The target is a PIN domain-containing protein, a member of a fold family best known for its ribonucleases. The site considered here comprises a proline-containing loop, the helix that follows it and several neighbouring helical residues, with nonpolar patches bordered by charged side chains.

Target sequence: MSQESPLSGGKEVIVDANIFIAIGDPSNTKFVQFRSAVQTAGVVLKLPRRVIGEVGGRDTYRVQTALDEGWAEIIDAPDPTDGDAVAASDIARRTIANMTDKPEHEVEKTDTILAGLAIQYVRDRSTSGVIVLTDDKPAKEGIQNAVTAQGYTGTIEVYGLADIIGDEPGGSMRLI

The starting design was a 73-residue minibinder that met this site with its first two helices.

Starting binder sequence: QEERERRAREAIRKFIRYLRRRARRYGRISREEVERLVRTFLDFYEEMYGEIDDDYEELFEEMLERYREIAGQ

A model of the two together, with the target as the first chain:
Amino acid sequence: MSQESPLSGGKEVIVDANIFIAIGDPSNTKFVQFRSAVQTAGVVLKLPRRVIGEVGGRDTYRVQTALDEGWAEIIDAPDPTDGDAVAASDIARRTIANMTDKPEHEVEKTDTILAGLAIQYVRDRSTSGVIVLTDDKPAKEGIQNAVTAQGYTGTIEVYGLADIIGDEPGGSMRLI
Amino acid sequence: QEERERRAREAIRKFIRYLRRRARRYGRISREEVERLVRTFLDFYEEMYGEIDDDYEELFEEMLERYREIAGQ
Repeated sequence: MSQESPLSGGKEVIVDANIFIAIGDPSNTKFVQFRSAVQTAGVVLKLPRRVIGEVGGRDTYRVQTALDEGWAEIIDAPDPTDGDAVAASDIARRTIANMTDKPEHEVEKTDTILAGLAIQYVRDRSTSGVIVLTDDKPAKEGIQNAVTAQGYTGTIEVYGLADIIGDEPGGSMRLI
Repeated sequence: QEERERRAREAIRKFIRYLRRRARRYGRISREEVERLVRTFLDFYEEMYGEIDDDYEELFEEMLERYREIAGQ
């Protein structure tokens, strides 16, 4: 019996660049497994523009494939007038800076953008929840702290690639 | 040009309104917290609309000073 994925068609799923980097090209076993999990759950991944840039642009094979096949779509940056999203991102930035012993201005903008988007989506949409996918441990903690501080524990959840496809040794599964 | 200025002023007005609501909810907000929130607002704005002109930064600083004066009374 397969391990049930945390993905659900009623949830909004926002994805960090490191997930798309980790799954590799469409022939990679991890890519095939990830696509299957996303499609089986009936979700359409939300890819922020900055994430697409970090992966290598929308013309990269893996991004173009996800867009063309319809299991991912591009979304905009957080609305700056949403003060709760701004506040959540501030908490995430401070958390990440503390964990990584960096000044706040050296924290990657992508991590704070993901926190802001999660808050906006849970507030602005009639949804059963929001999932943020990232393999970056400081980002996970920063987003989780922001979620807790804003009162969305359990409604916004953060998972990594292994939570979706398991810890299998990776590689190309097949061609054609 | 004028549409970009109108959009920036509207976004700033909405953000200052948020800061006022936040101050009422939690009591006084420290200047350090306001400055951090302003930085995050600017990051989001730049990400959505592109680079912020120097004129907008000056306007925003003026609005922050006015907010501090009102909140400090």

All structures and changes in binding described here were predicted by computation, and none was confirmed by measurement. Each step mutated the running best, which at first was the starting design.

Step 1 made Y45→F in the binder's second helix, where the tyrosine lay against P80 of the target loop. For this variant, binding was expected to be far weaker than the running best's. F45 only grazed P80, and the binder's Y18 and L37 lost their packing against target D84 and V86, respectively. The missing hydroxyl had no identified hydrogen bond to the target, so the contacts did not fully explain so large a loss.

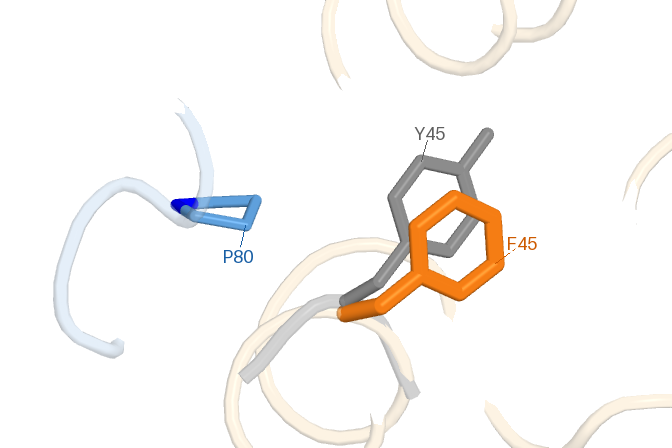
Y45→F beside target P80, with the old side chain in gray, the new one in orange and target residues in blue. Each close-up shows one of several predicted models, with close polar atoms joined by dashes; the text counts only contacts that most of the models share.

Step 2 made E47→Q, also in the second helix. The glutamate formed a salt bridge with target R50 and rested against A77 and I113. With this mutation, binding was predicted to weaken greatly. Q47 still touched R50 and I113 but lost the salt bridge and the A77 contact. Glutamine is nearly the same shape as glutamate, so the missing charge was the likely cause, and a new salt bridge from binder D43 to target K109 did not compensate.

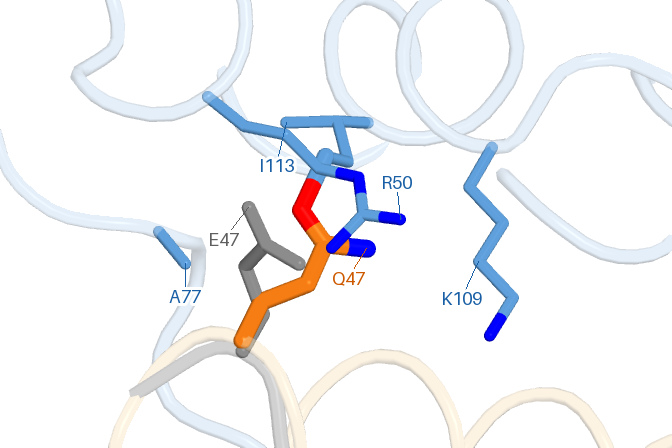
E47→Q with target R50, A77, K109 and I113.

Step 3 combined F15→R + Y45→F + E47→I. F15, in the first helix, lay against target V86, while Y45 touched P80 and E47 paired with R50. The variant's modelled grip was far looser than before, and no reliable bound arrangement emerged. Y45→F had already been costly alone. Placing a charge beside a valine and removing the partner of R50 may have added to the damage.

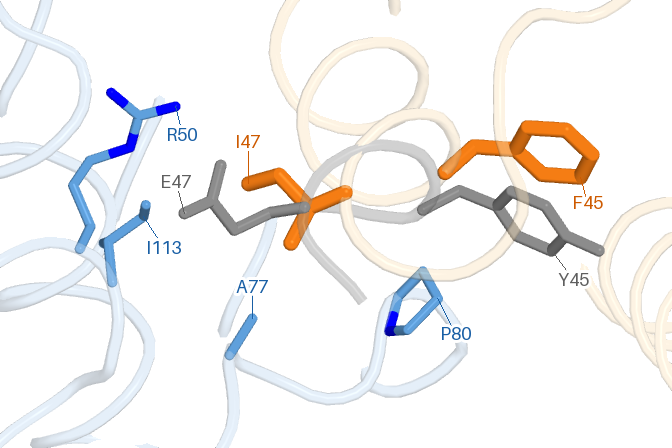
E47→I and Y45→F laid onto the earlier design's pose, with target R50, A77, P80 and I113.

Step 4 paired F15→M + E47→G, again replacing the ring on target V86 and the acid at R50. Against the running best, this variant ranked much lower for predicted binding. M15 scarcely reached V86, and G47 only brushed R50 and A77. Binder D43 gained a backbone hydrogen bond to R50 and a salt bridge with K109, but these apparently could not make up for two depleted positions.

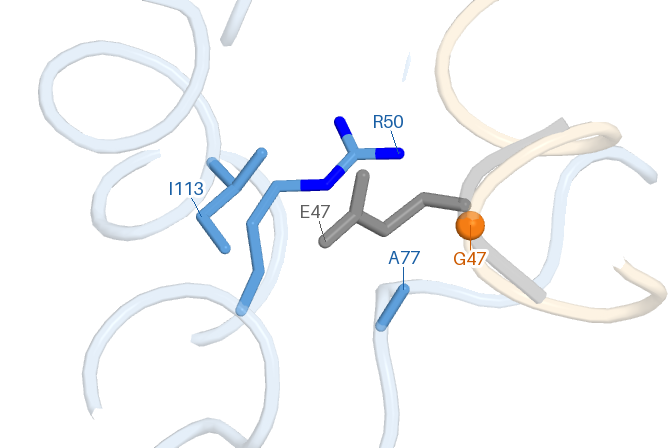
E47→G with target R50, A77 and I113.

Step 5 made F15→V alone, changing the side chain that covered target V86. Computed binding deteriorated sharply, and the binder could not be placed on the target with confidence. Valine is nonpolar but short, so hydrophobicity alone seemed insufficient. The position probably needed the reach and broad face of the ring, which would also fit the poor contact made by methionine.

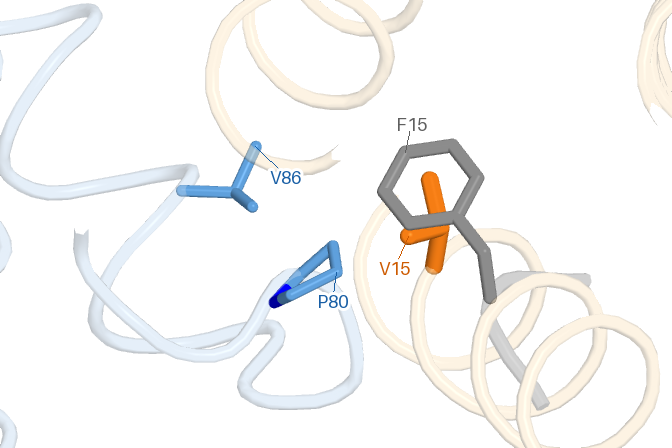
F15→V with target P80 and V86.

Step 6 made E47→W, replacing the glutamate that met target R50, A77 and I113. Binding was expected to be weaker than the running best's, though the loss was smaller than with glutamine. W47 lay against R50 and I113 and made a backbone hydrogen bond with R50, while binder F44 gained contact with I113. The large ring may have recovered through packing part of what was lost with the salt bridge.

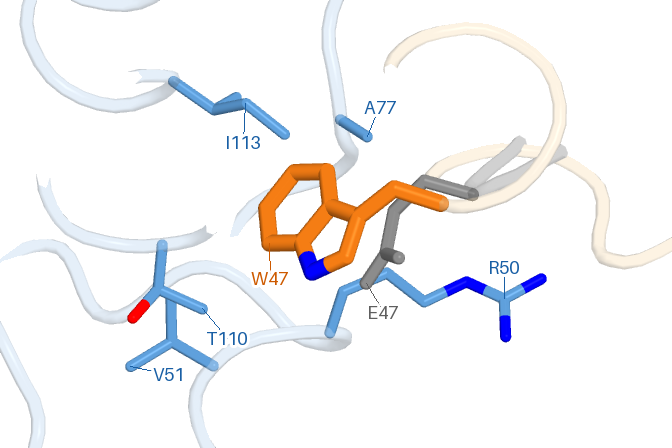
E47→W with target R50, V51, A77, T110 and I113.

Step 7 combined K14→I + I70→A. K14, in the first helix, touched target T81, whereas I70, in the third, had no lasting target contact. With these mutations, binding was predicted to improve, and the variant became the running best. I14 kept the T81 contact, binder Y18 gained a hydrogen bond to D84, and M48 lost contact with P80. Isoleucine may suit the methyl group of threonine better than a flexible, charged lysine does, but neither mutation was tested alone.

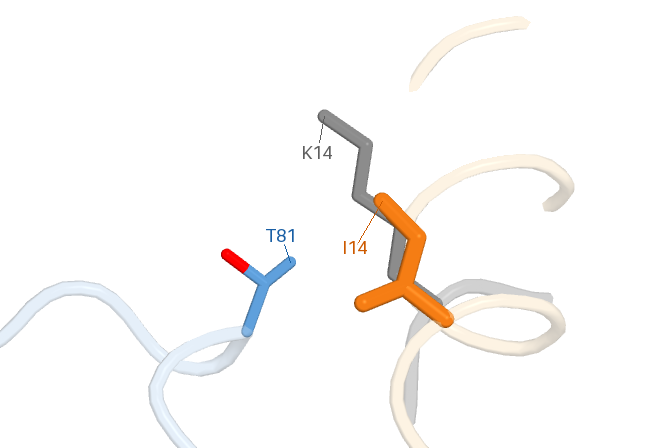
K14→I beside target T81.

Step 8 paired R22→N + E47→K. R22, in the first helix, only skimmed target A87, while E47 held the salt bridge with R50. The predicted grip was much looser than before, with no dependable model of the complex. Lysine would set a positive charge near R50, turning attraction into repulsion. That was a plausible cause, although a contribution from R22→N could not be excluded.

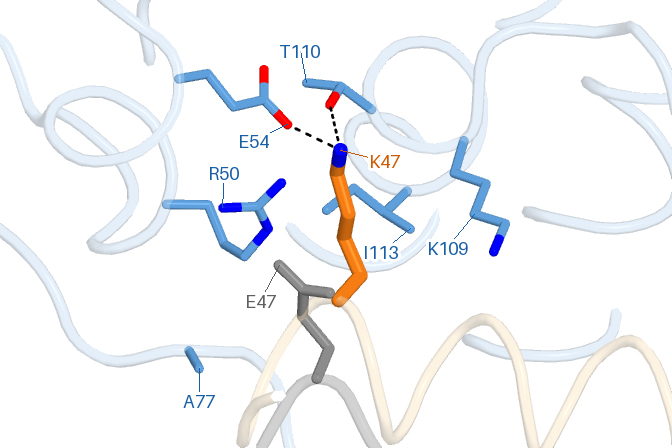
E47→K with target R50, E54, A77, K109, T110 and I113.

Step 9 made R36→I + T40→V in the second helix. R36 formed a salt bridge with target D90 and lay against R94 despite their like charges. T40 touched V86 and hydrogen-bonded to R93. The variant ranked far below the running best for computed binding and had no well-defined pose. Neither new side chain could form these polar bonds, which suggested that this charged stretch of the target helix needed polar partners.

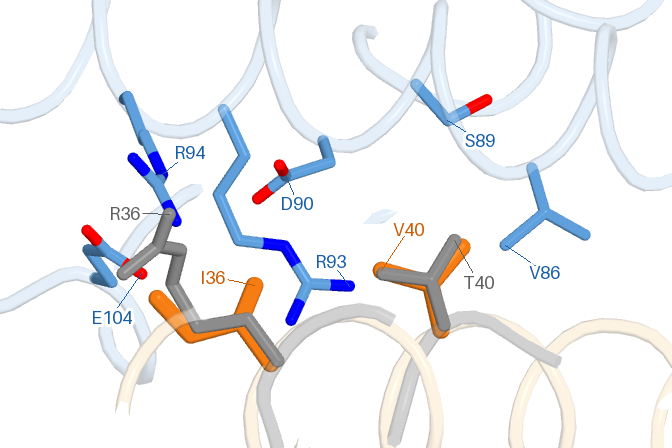
R36→I and T40→V with target V86, S89, D90, R93, R94 and E104.

Step 10 combined L37→I + F44→W + Y45→W. L37 touched target A87 and D90, and Y45 touched P80. F44 sat at the centre of the interface, among P78, P80, A85, V86, S89 and G116. Predicted binding deteriorated severely, and the binder's placement was uncertain. All the replacements were hydrophobic, so shape was the likelier problem. Tryptophans may have crowded the loop, but the individual effects could not be separated.

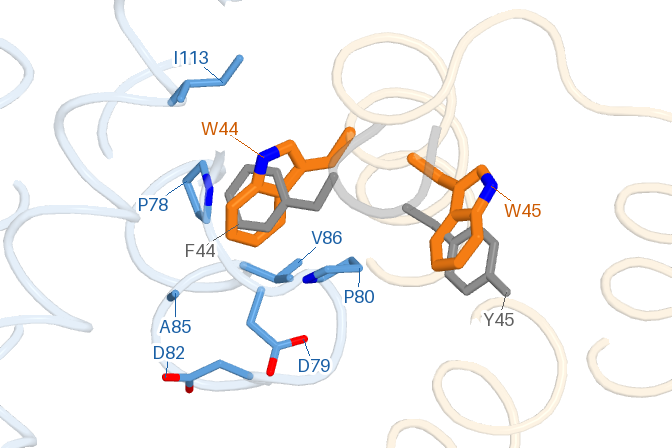
F44→W and Y45→W with target P78, D79, P80, D82, A85, V86 and I113.

Step 11 paired R36→F + Y45→H, altering the binder's contact with target D90 and R94 and its contact with P80. Binding was expected to be far weaker than the running best's, and no trustworthy pose was found. Phenylalanine cannot form a salt bridge with D90, and histidine offers proline a smaller, more polar ring. Either could have accounted for the loss.

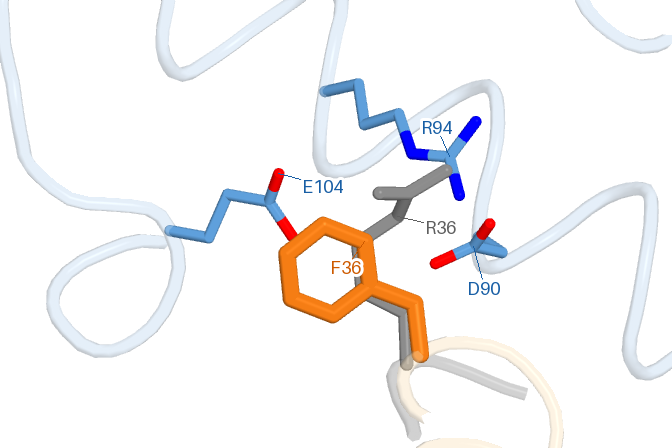
R36→F with target D90, R94 and E104.

Step 12 made Y18→W in the first helix. The tyrosine lay against target G83 and D84 and hydrogen-bonded to both, using the backbone in the case of G83. With this mutation, binding was predicted to improve, and the variant became the running best. W18 gave up both hydrogen bonds and covered G83 and A87. Glycine and alanine leave a shallow surface on a helix, and a broad ring there was probably worth more than polar bonds that water could also supply.

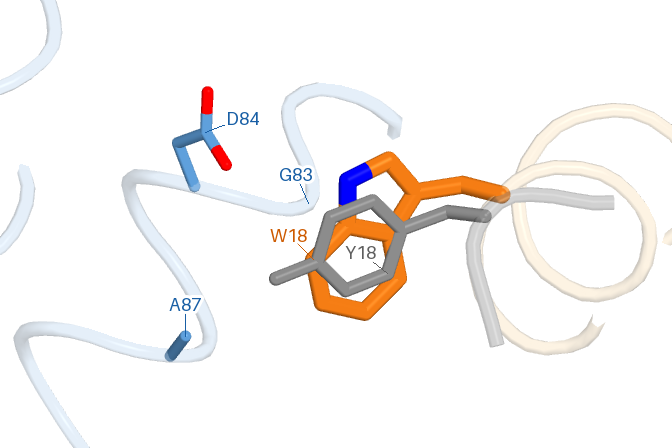
Y18→W with target G83, D84 and A87.

Step 13 combined W18→Y + R36→Y, replacing the ring over target G83 and A87 and the arginine paired with D90. The modelled grip was far looser than before, and the complex had no reliable pose. This variant differed from the step 7 design only by R36→Y, and that design had a defined interface. The comparison pointed to a need for the arginine, probably for its salt bridge, which isoleucine and phenylalanine also could not supply.

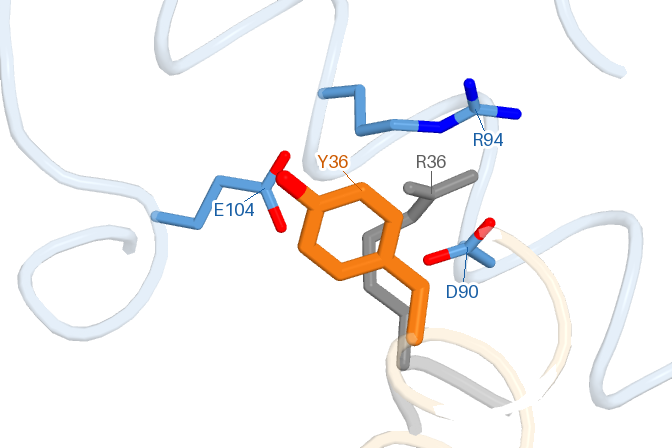
R36→Y with target D90, R94 and E104.

Step 14 made L37→F + E46→W + E47→D. L37 lay against target V86, A87 and D90, and E47 paired with R50. E46, initially in a salt bridge with K109, now made only slight contact with it. The variant ranked far below the running best for predicted binding and could not be positioned with confidence. Aspartate kept the charge but may have been too short, or the two new rings may have crowded the interface.

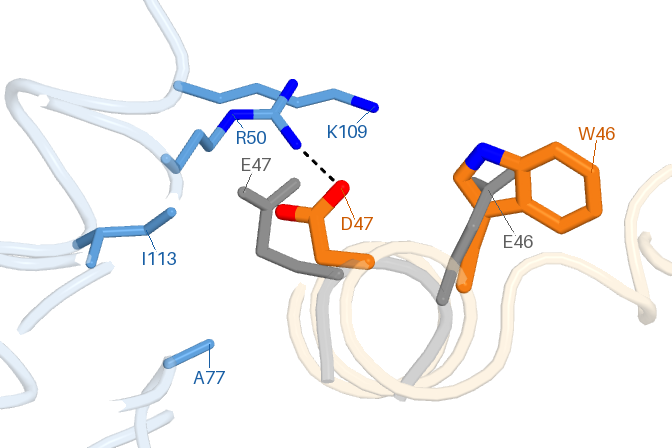
E47→D and E46→W with target R50, A77, K109 and I113.

Step 15 combined T40→Q + Y56→R + R68→E. T40 touched target V86 and hydrogen-bonded to R93, while Y56 and R68, in the third helix, had no persistent target contact. Computed binding improved, and the variant became the running best. Q40 kept the threonine's contacts and also reached S89, while binder F44 gained contact with T112 and M48 with D79. The longer polar side chain may have filled the interface better, although the third-helix mutations could have contributed indirectly.

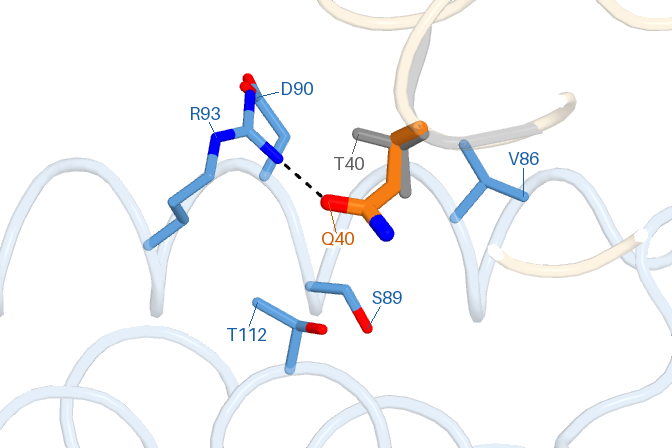
T40→Q with target V86, S89, D90, R93 and T112.

Step 16 made A11→Y + W18→Y + F44→L. A11, in the first helix, just reached target T81, and W18 covered G83 and A87. F44 lay among P78, P80, V86, S89, T112 and I113. Binding was expected to be weaker than the running best's. Y11 lay against P80 and T81 and Y18 regained its hydrogen bonds, but L44 retained only P78 and V86. Binder Q40 also gained packing against D90 as R36 lost it. The emptier centre and the reversal of step 12 probably outweighed the added contacts.

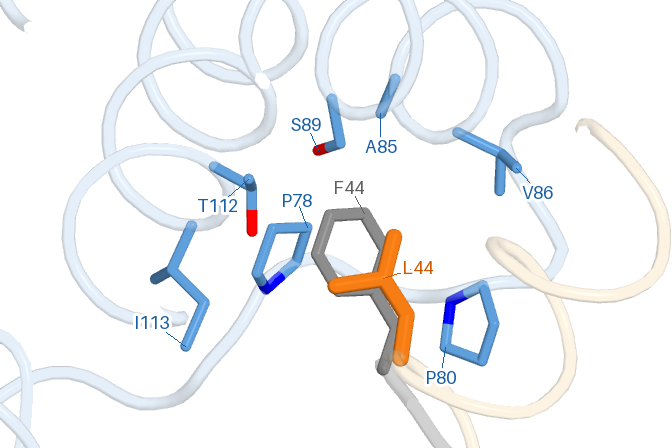
F44→L with target P78, P80, A85, V86, S89, T112 and I113.

The best design overall came from step 15 and carried K14→I + Y18→W + T40→Q + Y56→R + R68→E + I70→A. It was predicted to bind far better than the starting design, and its interface was modelled with confidence.

Final binder sequence: QEERERRAREAIRIFIRWLRRRARRYGRISREEVERLVRQFLDFYEEMYGEIDDDREELFEEMLERYEEAAGQ

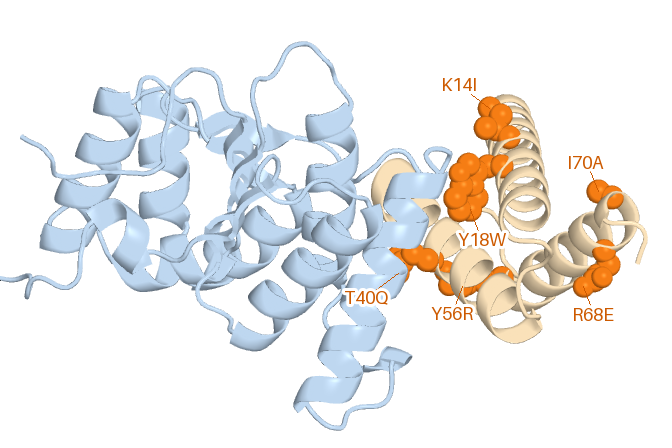
The whole final complex, with the target in pale blue, the binder in pale orange and side chains that differ from the start as orange spheres.

For this target, the predictions favored a closely fitted nonpolar centre with complementary charges on either side. In the binder, single substitutions supported F15 against target V86, Y45 against P80 and W18 over G83 and A87. F44 and L37 also filled this centre, although they were changed only alongside other residues, and the untested F41, M48 and Y49 lined the target loop. I14 at target T81 and the long, polar Q40 at R93 belonged to favored combinations, without separate evidence for either.

At the edges, the predictions favored the binder's negative E47 facing target R50 and its positive R36 facing D90. They argued against neutralizing or reversing these charges, against shrinking the rings at positions 15, 18 and 45, and, less certainly, against resizing F44. Even mutations as conservative as E47→Q and Y45→F carried large predicted costs.